The target is a nucleoside-diphosphate-sugar epimerase from Actinomycetes, one of a family of enzymes that rearrange the sugar carried on a nucleotide; the sequence used here may be a single domain of it. The binder is a nanobody, a small antibody domain that usually grips its target through three loops, CDR1, CDR2 and CDR3. Every structure and binding effect described here comes out of a calculation, and none has been checked at the bench. Both chains are numbered straight along the sequences shown.

Target sequence: MRIVGRGFIAGNLAGIAGRHPDAVVLAAGVSSTHVTDPAEFTREHDLLADVVRRCAEEDLRLVVLSSASHAMYGSTDVPATELDPVDPVSPYGRHKLALERRVAESGVPWLVLRLSHVVGAGQRPHQLLPAFVEQVRSGVVRLHRDTFRDLVDVRDVVSAVDGLLAAGVRDEVVNVASGTPYPVGAIAEGVRARMGLPARQEVVDATPVRTAVSTARLRAAVPGLAPLGGDAYLERLLDRYVRHYPAPVPTP

Starting nanobody: QVQLQESGGGLVQAGGSLRLSCAASGRTLKYYIFGWFRKAPGKEREFVAAINLGGDKTYYADSVKGRFAFSRDNAKNTVYLQMNSLKPEDTAVYYCVAMWGLGGGISRPENYDYWGQGTQVTVSS

Folding the sequences together gives this model.
């Protein structure tokens, strides 16, 4: 497997790089839902065009990373499926949907992975868990009211990529998520408790955000995948990763 | 690219029925929302119906709700508009339309990326 990119997801895919020699994974894209710079979006589109051309020339499969976050699905009453219509309103969400369409219309064999909030080793400082670690060190954690995040272990994302490619899944959109929207207050308290530091939570008014994601397609395609989601899954994520986030880091 | 070809239009008396078909061609058509719009002389394009990616939800304009039924056959890459209890006001050119995965603004013609050439439906008194 060829990995295009050097970021968090790309680094964690390195362990399976010797597998799936007919596949390319584009893991060099926009990774923050807050990005609005058109140059960043244009750069990812141009990179996609180059990778598509190479896949066509070399008869390769193309894996593209998209989002299963609120930026794609909004807030949901029932778990969002890959066959539900989407109406992304942010520049980031519209960009990811445009990439999905472009790869689907490219003529190469494709796989789009809509990722929830991926956690693991090598996360950037602006991402949720490293940001909470820094806020706990400062003594105050700011939480958006009525806000939830579906957290998925990068190790399970890697296993999902490996399993989907081994199963020969192509020309599909697949949600890769834990399937559990965790309250940000529970995440932040779990971080604080593992650091053993005092910190208070400061609730900030915000538009409610809760995105439930269906993993039914992923589980059907990769039946050997370890169970995802629930409270025990969050506890394992926090036990595994909280101590690996460096301090001090520049805060966003 | 998606290509759309309508058929099944024609002349029918008021109270009658027609079934419109739209044959779609392209790759991975299951990720598209399909719809129908109509254009009558002297009127703007009007939303008629849409069907979700999986075919599990259908949407209708108030003027056709209860009379028209939209269905999708993914095995044949074809969508159908069953039009019952037709009225002279249903006289228009009917266009099959498609858009990639976008669920917002299903009634807005500018959101649809692909349009068929249209089929004439004429309902006489």
């Amino acid at each position: 497997m060829r990995i295009v990119g050097r970021g968090f997801i790309a680094g964690n895919l390195a362990g399976i790089a010797g597998r799936h020699p007919d596949a390319v994974v584009l893991a060099a894209g926009v990774s923050s839902t807050h990005v609005t710079d058109p140059a960043e979006f244009t750069r990812e589109h141009d990179l996609l065009a180059d990778v598509v051309r190479r896949c066509a020339e070399e008869d390769l499969r193309l894996v593209v990373l998209s989002s299963a976050s609120h930026a794609m699905y909004g807030s949901t009453d029932v778990p969002a499926t890959e066959l539900d219509p989407v109406d992304p309103v942010s520049p980031y969400g519209r960009h990811k949907l445009a990439l999905e369409r472009r790869v689907a219309e490219s003529g190469v064999p494709w796989l789009v992975l809509r990722l929830s909030h991926v956690v693991g080793a090598g996360q950037r400082p602006h991402q949720l868990l490293p940001a909470f670690v820094e806020q706990v060190r400062s003594g105050v954690v700011r939480l958006h009211r009525d806000t939830f995040r579906d957290l998925v272990d990068v190790r399970d994302v890697v296993s999902a990529v490996d399993g989907l490619l081994a199963a020969g899944v192509r020309d599909e959109v697949v949600n890769v998520a834990s399937g559990t929207p965790y309250p940000v207050g529970a995440i932040a308290e779990g971080v604080r408790a593992r650091m053993g530091l005092p910190a208070r939570q400061e609730v900030v008014d915000a538009t409610p955000v809760r995105t439930a994601v269906s993993t039914a397609r992923l589980r059907a395609a990769v039946p050997g995948l370890a169970p995802l989601g629930g409270d025990a899954y969050l506890e394992r994520l926090l036990d595994r990763y909280v101590r690996h986030y460096p301090a001090p880091v520049p805060t966003p | 690219q998606v290509q759309l070809q309508e058929s099944g239009g024609g002349l029918v008396q008021a109270g009658g029925s027609l079934r419109l078909s739209c044959a779609a061609s392209g790759r991975t058509l299951k990720y598209y929302i399909f719809g129908w719009f109509r254009k009558a002389p002297g009127k703007e394009r009007e939303f008629v119906a849409a069907i979700n990616l999986g075919g599990d939800k259908t949407y209708y304009a108030d003027s056709v709700k209860g009379r028209f039924a939209f269905s999708r056959d993914n095995a044949k890459n074809t969508v159908y508009l069953q039009m019952n209890s037709l009225k002279p006001e249903d006289t228009a050119v009917y266009y099959c339309v498609a858009m990639w995965g976008l669920g917002g603004g299903i009634s807005r013609p500018e959101n649809y990326d692909y349009w068929g050439q249209g089929t004439q439906v004429t309902v006489s008194s």

The site on the target combines a loop running from E82 to D87, a helix carrying L97, E100, R101, A104 and E105, a loop from G107 to P109, and a patch formed by W110, D171, E172 and V173, with R217 nearby. It is rich in acids, with greasy spots at L83, P85, L97 and W110.

In the starting model, CDR1 of the binder covers the acidic patch: R27 forms a salt bridge with target D171, K30 forms one with E172, and Y31 lies against L83, W110, E172 and V173 while hydrogen-bonding to E172, R217 and the backbone of V173. Y32 hydrogen-bonds to E105. In CDR2, N52 and L53 sit by P85. In CDR3, W100 nestles among L97, E100, R101, A104 and W110, D113 pairs with R101, and the stretch from G101 to G103 runs beside V86 and D87. Each round below changes one or two binder residues and compares the result with the template, the best design so far.

Round 1 makes two substitutions in CDR2, N52L and G55A. The pair is predicted to bind better than the starting design, so both are carried forward into the template. N52 touches P85 of the target; L52 touches both D84 and P85. A55 only grazes L83, where G55 has no lasting contact, and the neighbouring L53 gives up its own contact with L83. A plausible reason is that leucine, being greasy, suits the proline better than polar asparagine does, though the two changes are not separated.

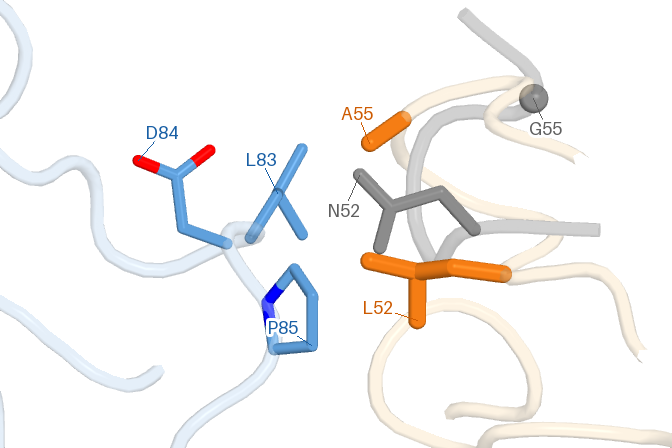
N52L and G55A with target residues L83, D84 and P85; the old side chains are gray, the new ones orange and the target's residues blue. In every panel, a dashed line is a polar contact in that particular model; a bond that most other predictions lack is treated as absent in the text.

Round 2 tries G104P in CDR3. It underperforms the template in silico, and the template stays as it is. The backbone of G104 hydrogen-bonds to target D87; P104 merely rests against that residue. Elsewhere W100 loses its contact with W110, and Y114 its contact with E105. The lost hydrogen bond probably costs more than the proline's added bulk returns.

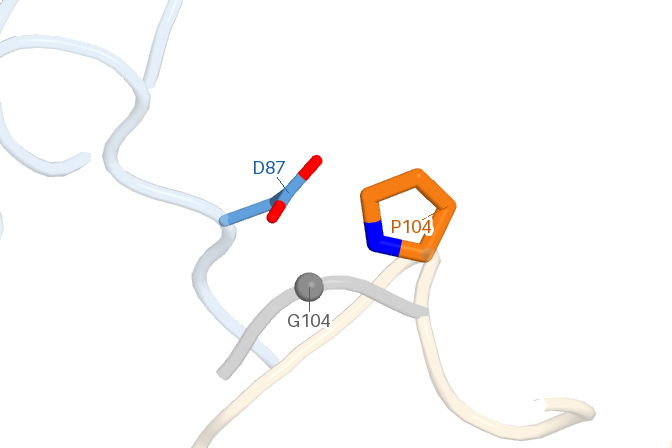
G104P beside target residue D87, with the old binder laid onto the new pose.

Round 3 is a single substitution in CDR1, Y32F, which removes one hydroxyl group and keeps the ring. It is predicted to impair binding, and the template is kept. Y32 hydrogen-bonds to E105 on the target's helix, while F32 hardly reaches it. Phenylalanine has no polar group with which to replace that bond, which likely explains the drop.

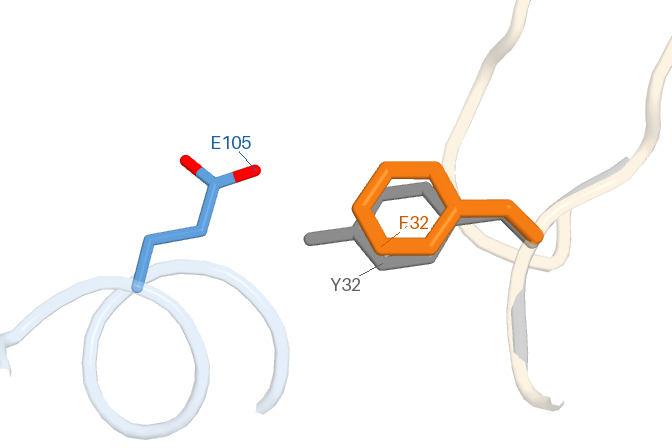
Y32F beside target residue E105.

Round 4 moves to the far end of CDR2 with Y59L. The modelled interaction is about as strong as before, and the substitution is not carried forward. Y59 only brushes P85 of the target, and L59 has no lasting contact at all. With so little at stake in the template, a near-neutral result is unsurprising.

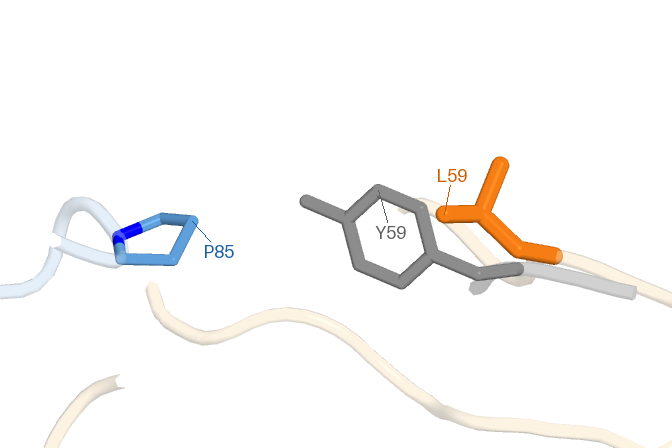
Y59L beside target residue P85.

Round 5 pairs Y32N in CDR1 with G101F in CDR3. Together they are predicted to destabilize the complex severely, and the template does not change. The model finds no trustworthy placement for this variant, so there are no new contacts to read. In the template, Y32 holds E105 by a hydrogen bond and G101 lies close to V86. Phenylalanine is far larger than glycine and may not fit so near the target, but the round cannot say which substitution does the harm.

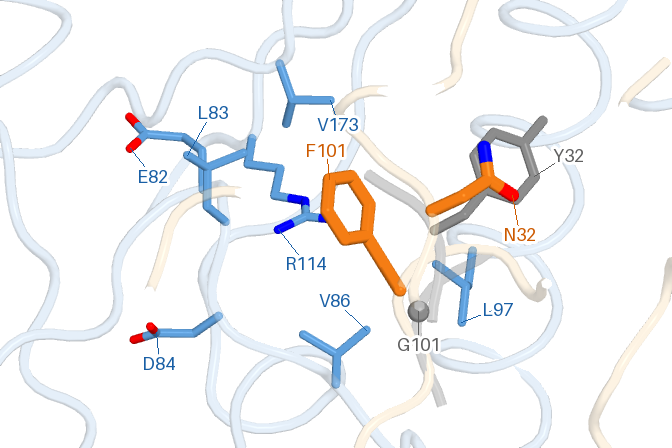
G101F and Y32N with target residues E82, L83, D84, V86, L97, R114 and V173.

Round 6 replaces a greasy CDR3 residue with an acid, L102E. The variant is predicted to bind far worse, and L102 stays in the template. There, L102 shares a backbone-to-backbone hydrogen bond with target V86 and its side chain touches D87. No reliable pose emerges for E102. Placing a negative charge beside the negative D87 would be expected to push the two chains apart.

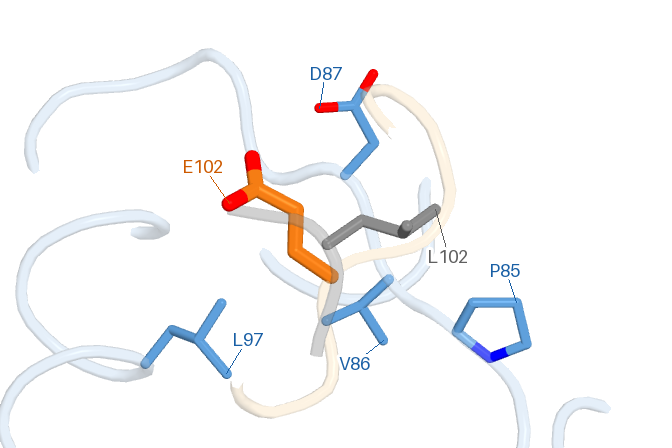
L102E with target residues P85, V86, D87 and L97.

Round 7 puts an acid into CDR1 with Y31D. The modelled interaction becomes much weaker, and Y31 is retained. This tyrosine is among the busiest residues of the template: it touches L83, W110, E172 and V173 and hydrogen-bonds to E172, R217 and the backbone of V173. D31 yields no dependable pose. Aspartate has no aromatic ring to cover so broad a patch, which is probably a large part of the loss.

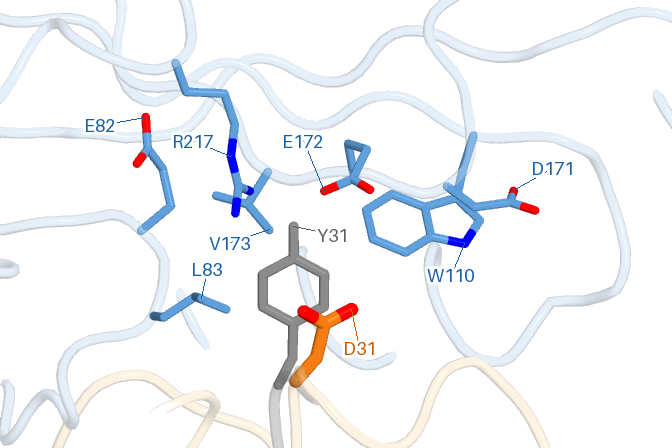
Y31D with target residues E82, L83, W110, D171, E172, V173 and R217, the variant laid onto the earlier design's pose.

Round 8 brings in two asparagines, R27N in CDR1 and G103N in CDR3. The double variant is predicted to bind worse, and neither change is kept. R27 forms a salt bridge with D171, despite having the like-charged R170 of the target close by; N27 makes no lasting contact. G103 trades its backbone hydrogen bond with V86 for a glancing touch on V86 and D87. Neutral asparagine cannot supply the charge of arginine, a likely part of the loss, though the share of each change is unknown.

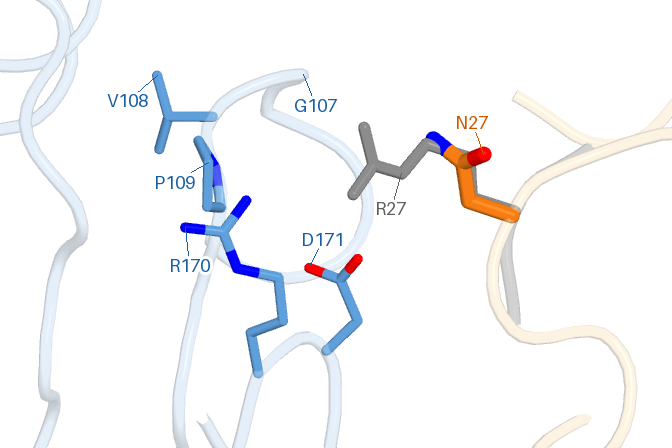
R27N with target residues G107, V108, P109, R170 and D171.

Round 9 makes two small changes, I33V in CDR1 and G104S in CDR3. The pair performs on a par with the template in silico, so the template stands. I33 only skims P85, and V33 loses even that. At position 104 the backbone hydrogen bond to D87 gives way to a hydrogen bond from serine to the same target residue, with some added contact. Serine is small and polar, so it can plausibly stand in for glycine here.

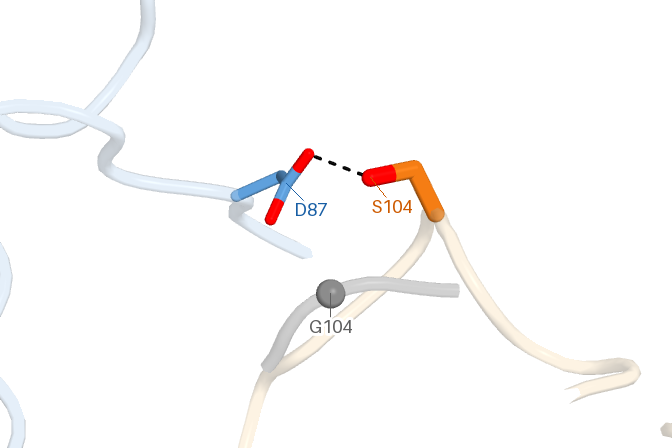
G104S beside target residue D87, with the old binder laid onto the new pose.

Round 10 combines K57H in CDR2 with D113E in CDR3. The combination is predicted to impair binding drastically, and the template is unchanged. K57 only grazes D84, whereas D113 touches R101 on the target's helix and forms a salt bridge with it. The variant has no pose worth trusting. Glutamate keeps the negative charge but is longer, so it may fit less well against R101; that remains a guess, because K57H changes at the same time.

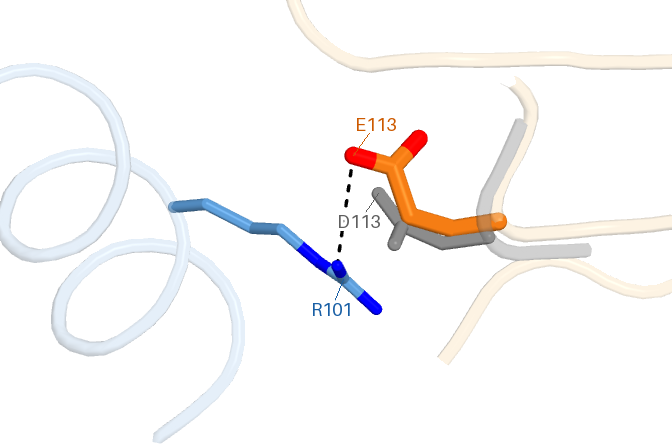
D113E beside target residue R101.

Round 11 joins R27K in CDR1 to Y114L in CDR3. The pair is predicted to bind far worse than the template, which again stays put. R27 forms the salt bridge with D171, and Y114 touches and hydrogen-bonds to E105. The model cannot place the new complex with confidence. Lysine preserves the positive charge, but leucine cannot hydrogen-bond through its side chain, so the loss at E105 may weigh heavily; the round does not isolate it.

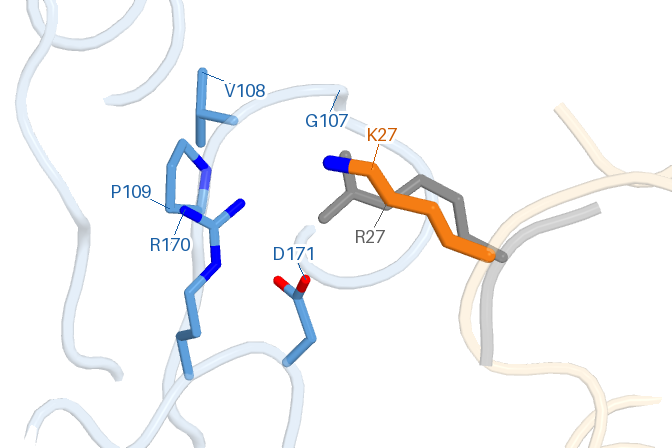
R27K with target residues G107, V108, P109, R170 and D171.

Round 12 changes two CDR3 residues, L102I and Y114S. The result is predicted to be a much less stable complex, and both original residues remain. L102 lies by V86 and D87, and Y114 holds E105. Again no convincing pose is available. Serine is polar but much smaller than tyrosine, and may not fill the same space beside E105. The effect of isoleucine alone is unknown.

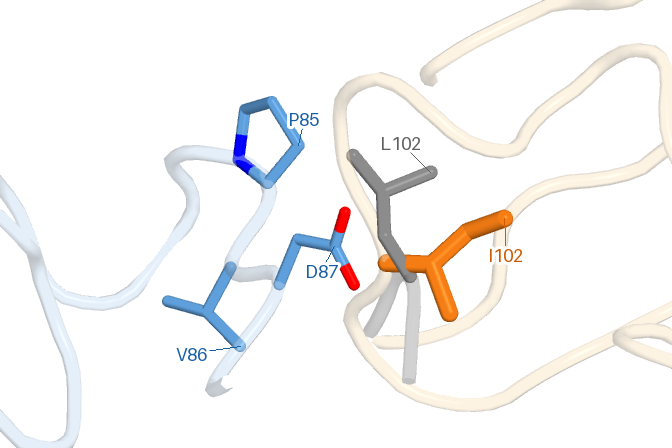
L102I with target residues P85, V86 and D87.

Round 13 returns to the same CDR3 position with the single substitution L102R. It outperforms the template in silico, and R102 is carried forward. The contact with D87 becomes a salt bridge, while the backbone hydrogen bond between residue 102 and V86 no longer appears. I33 also gains contact with P85. The likely reason is charge: a positive side chain suits the negative D87.

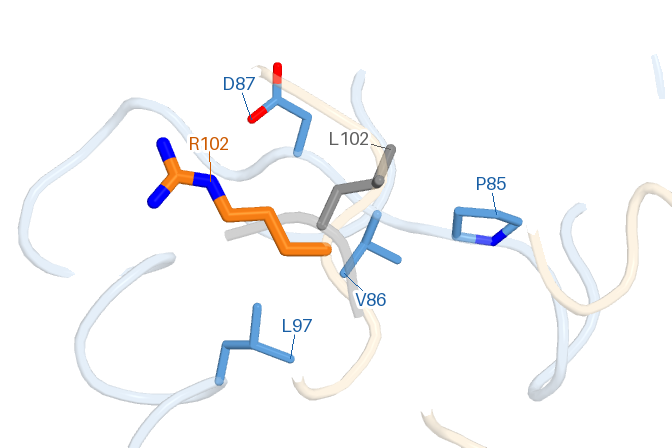
L102R with target residues P85, V86, D87 and L97.

Round 14 swaps a greasy CDR1 residue for a smaller, polar one, I33T. The change is predicted to improve binding, and T33 joins the template. Yet T33 has no lasting contact with the target, whereas I33 touches P85. Around it, Q1 gains a backbone-to-backbone hydrogen bond with E105, L53 reaches P85 and R102 reaches L97; in exchange, R27 loses contact with G107, T28 with D171, and G103 its backbone hydrogen bond with V86. These mixed shifts do not clearly explain the gain.

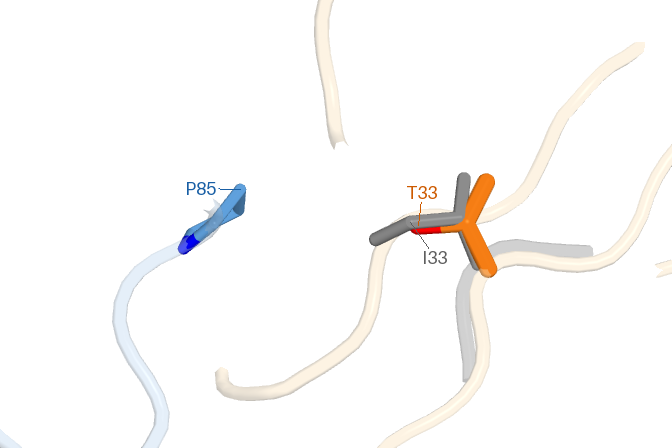
I33T beside target residue P85.

Round 15 combines D56G in CDR2 with Y114H in CDR3. The modelled interaction gets stronger, and both substitutions enter the template. Residue 56 has no lasting contact before or after. H114 keeps the hydrogen bond and the contact with E105, plausibly because histidine is also aromatic and polar. T28 regains D171, G103 regains its backbone bond with V86, and W100 adds a hydrogen bond to E100, while G104 loses its backbone bond to D87. Nothing here shows which substitution deserves the credit.

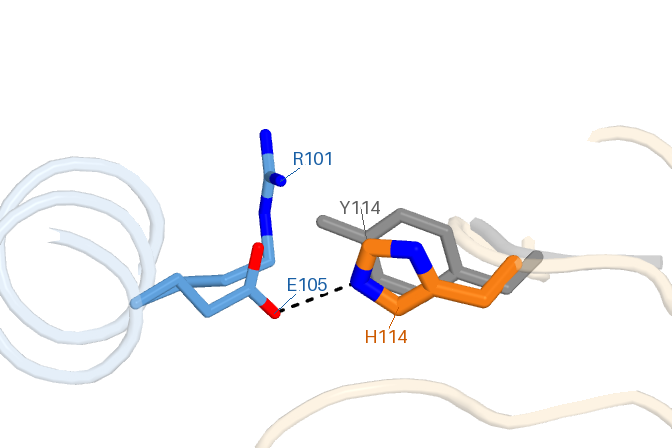
Y114H with target residues R101 and E105.

Round 16 pairs Y31V in CDR1 with G103L in CDR3. The two are predicted to weaken binding greatly, and neither is adopted. Y31 still makes its full set of contacts with L83, W110, E172, V173 and R217, and G103 its backbone bond with V86. No credible pose is found for the variant. Valine has neither the ring nor the hydroxyl of tyrosine, a probable source of trouble, but G103L may contribute too.

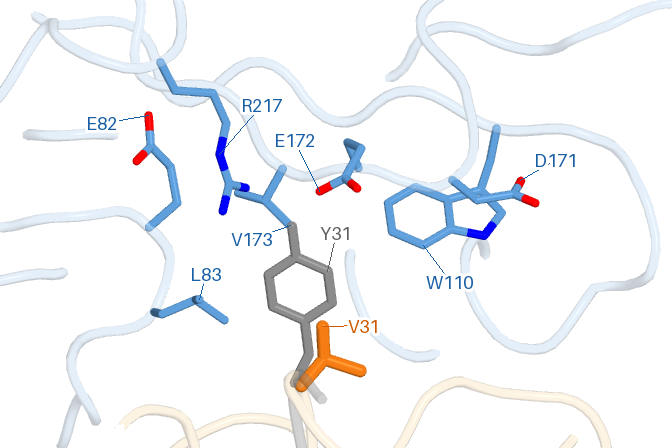
Y31V with target residues E82, L83, W110, D171, E172, V173 and R217, the variant laid onto the earlier design's pose.

The best design overall is therefore the one reached in round 15. It carries N52L, G55A, L102R, I33T, D56G and Y114H, and is predicted to bind far better than the starting nanobody.

Best design: QVQLQESGGGLVQAGGSLRLSCAASGRTLKYYTFGWFRKAPGKEREFVAAILLGAGKTYYADSVKGRFAFSRDNAKNTVYLQMNSLKPEDTAVYYCVAMWGRGGGISRPENYDHWGQGTQVTVSS

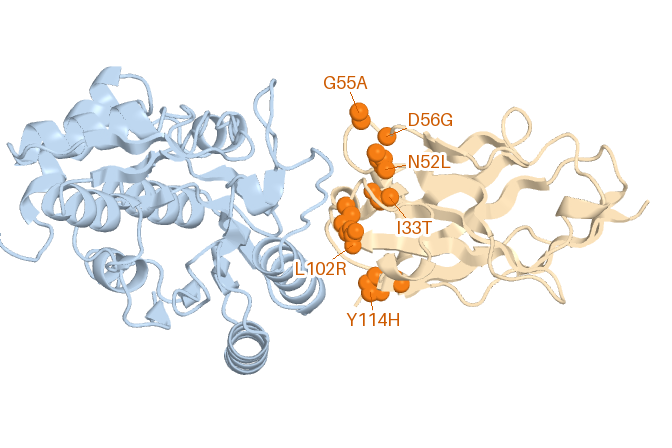
The whole final complex, with the target pale blue, the binder pale orange and the side chains that differ from the start shown as orange spheres.

What does this target want from a binder? Above all, the predictions favor positive and hydrogen-bonding side chains against its acids, with greasy or aromatic ones over L83, P85, L97 and W110. In CDR1, position 31 calls for tyrosine: aspartate alone fails badly in the model, and valine does so in company. Position 32 also favors tyrosine, whose hydroxyl matters for E105. Arginine looks best at 27, facing D171, although its replacements were only tried alongside other changes. K30 and W100 keep prominent contacts throughout but were never varied, so their importance is inferred.

In CDR3, position 102 gives the clearest lesson, since arginine helps and glutamate hurts, each on its own, beside D87. Position 114 seems to need a side chain both aromatic and polar to hold E105, and aspartate at 113 appears well matched to R101, though no round isolates either. Glycine at 104 tolerates serine, at least alongside I33V, but not proline. In CDR2, leucine at 52 probably helps by covering P85, while position 59 matters little. Threonine at 33 is favored for reasons the contacts leave open.

The things to avoid, then, are acids facing D87, the loss of tyrosine at 31 or 32, and, more tentatively, bulky replacements for the glycines at 101 and 103 that run alongside V86.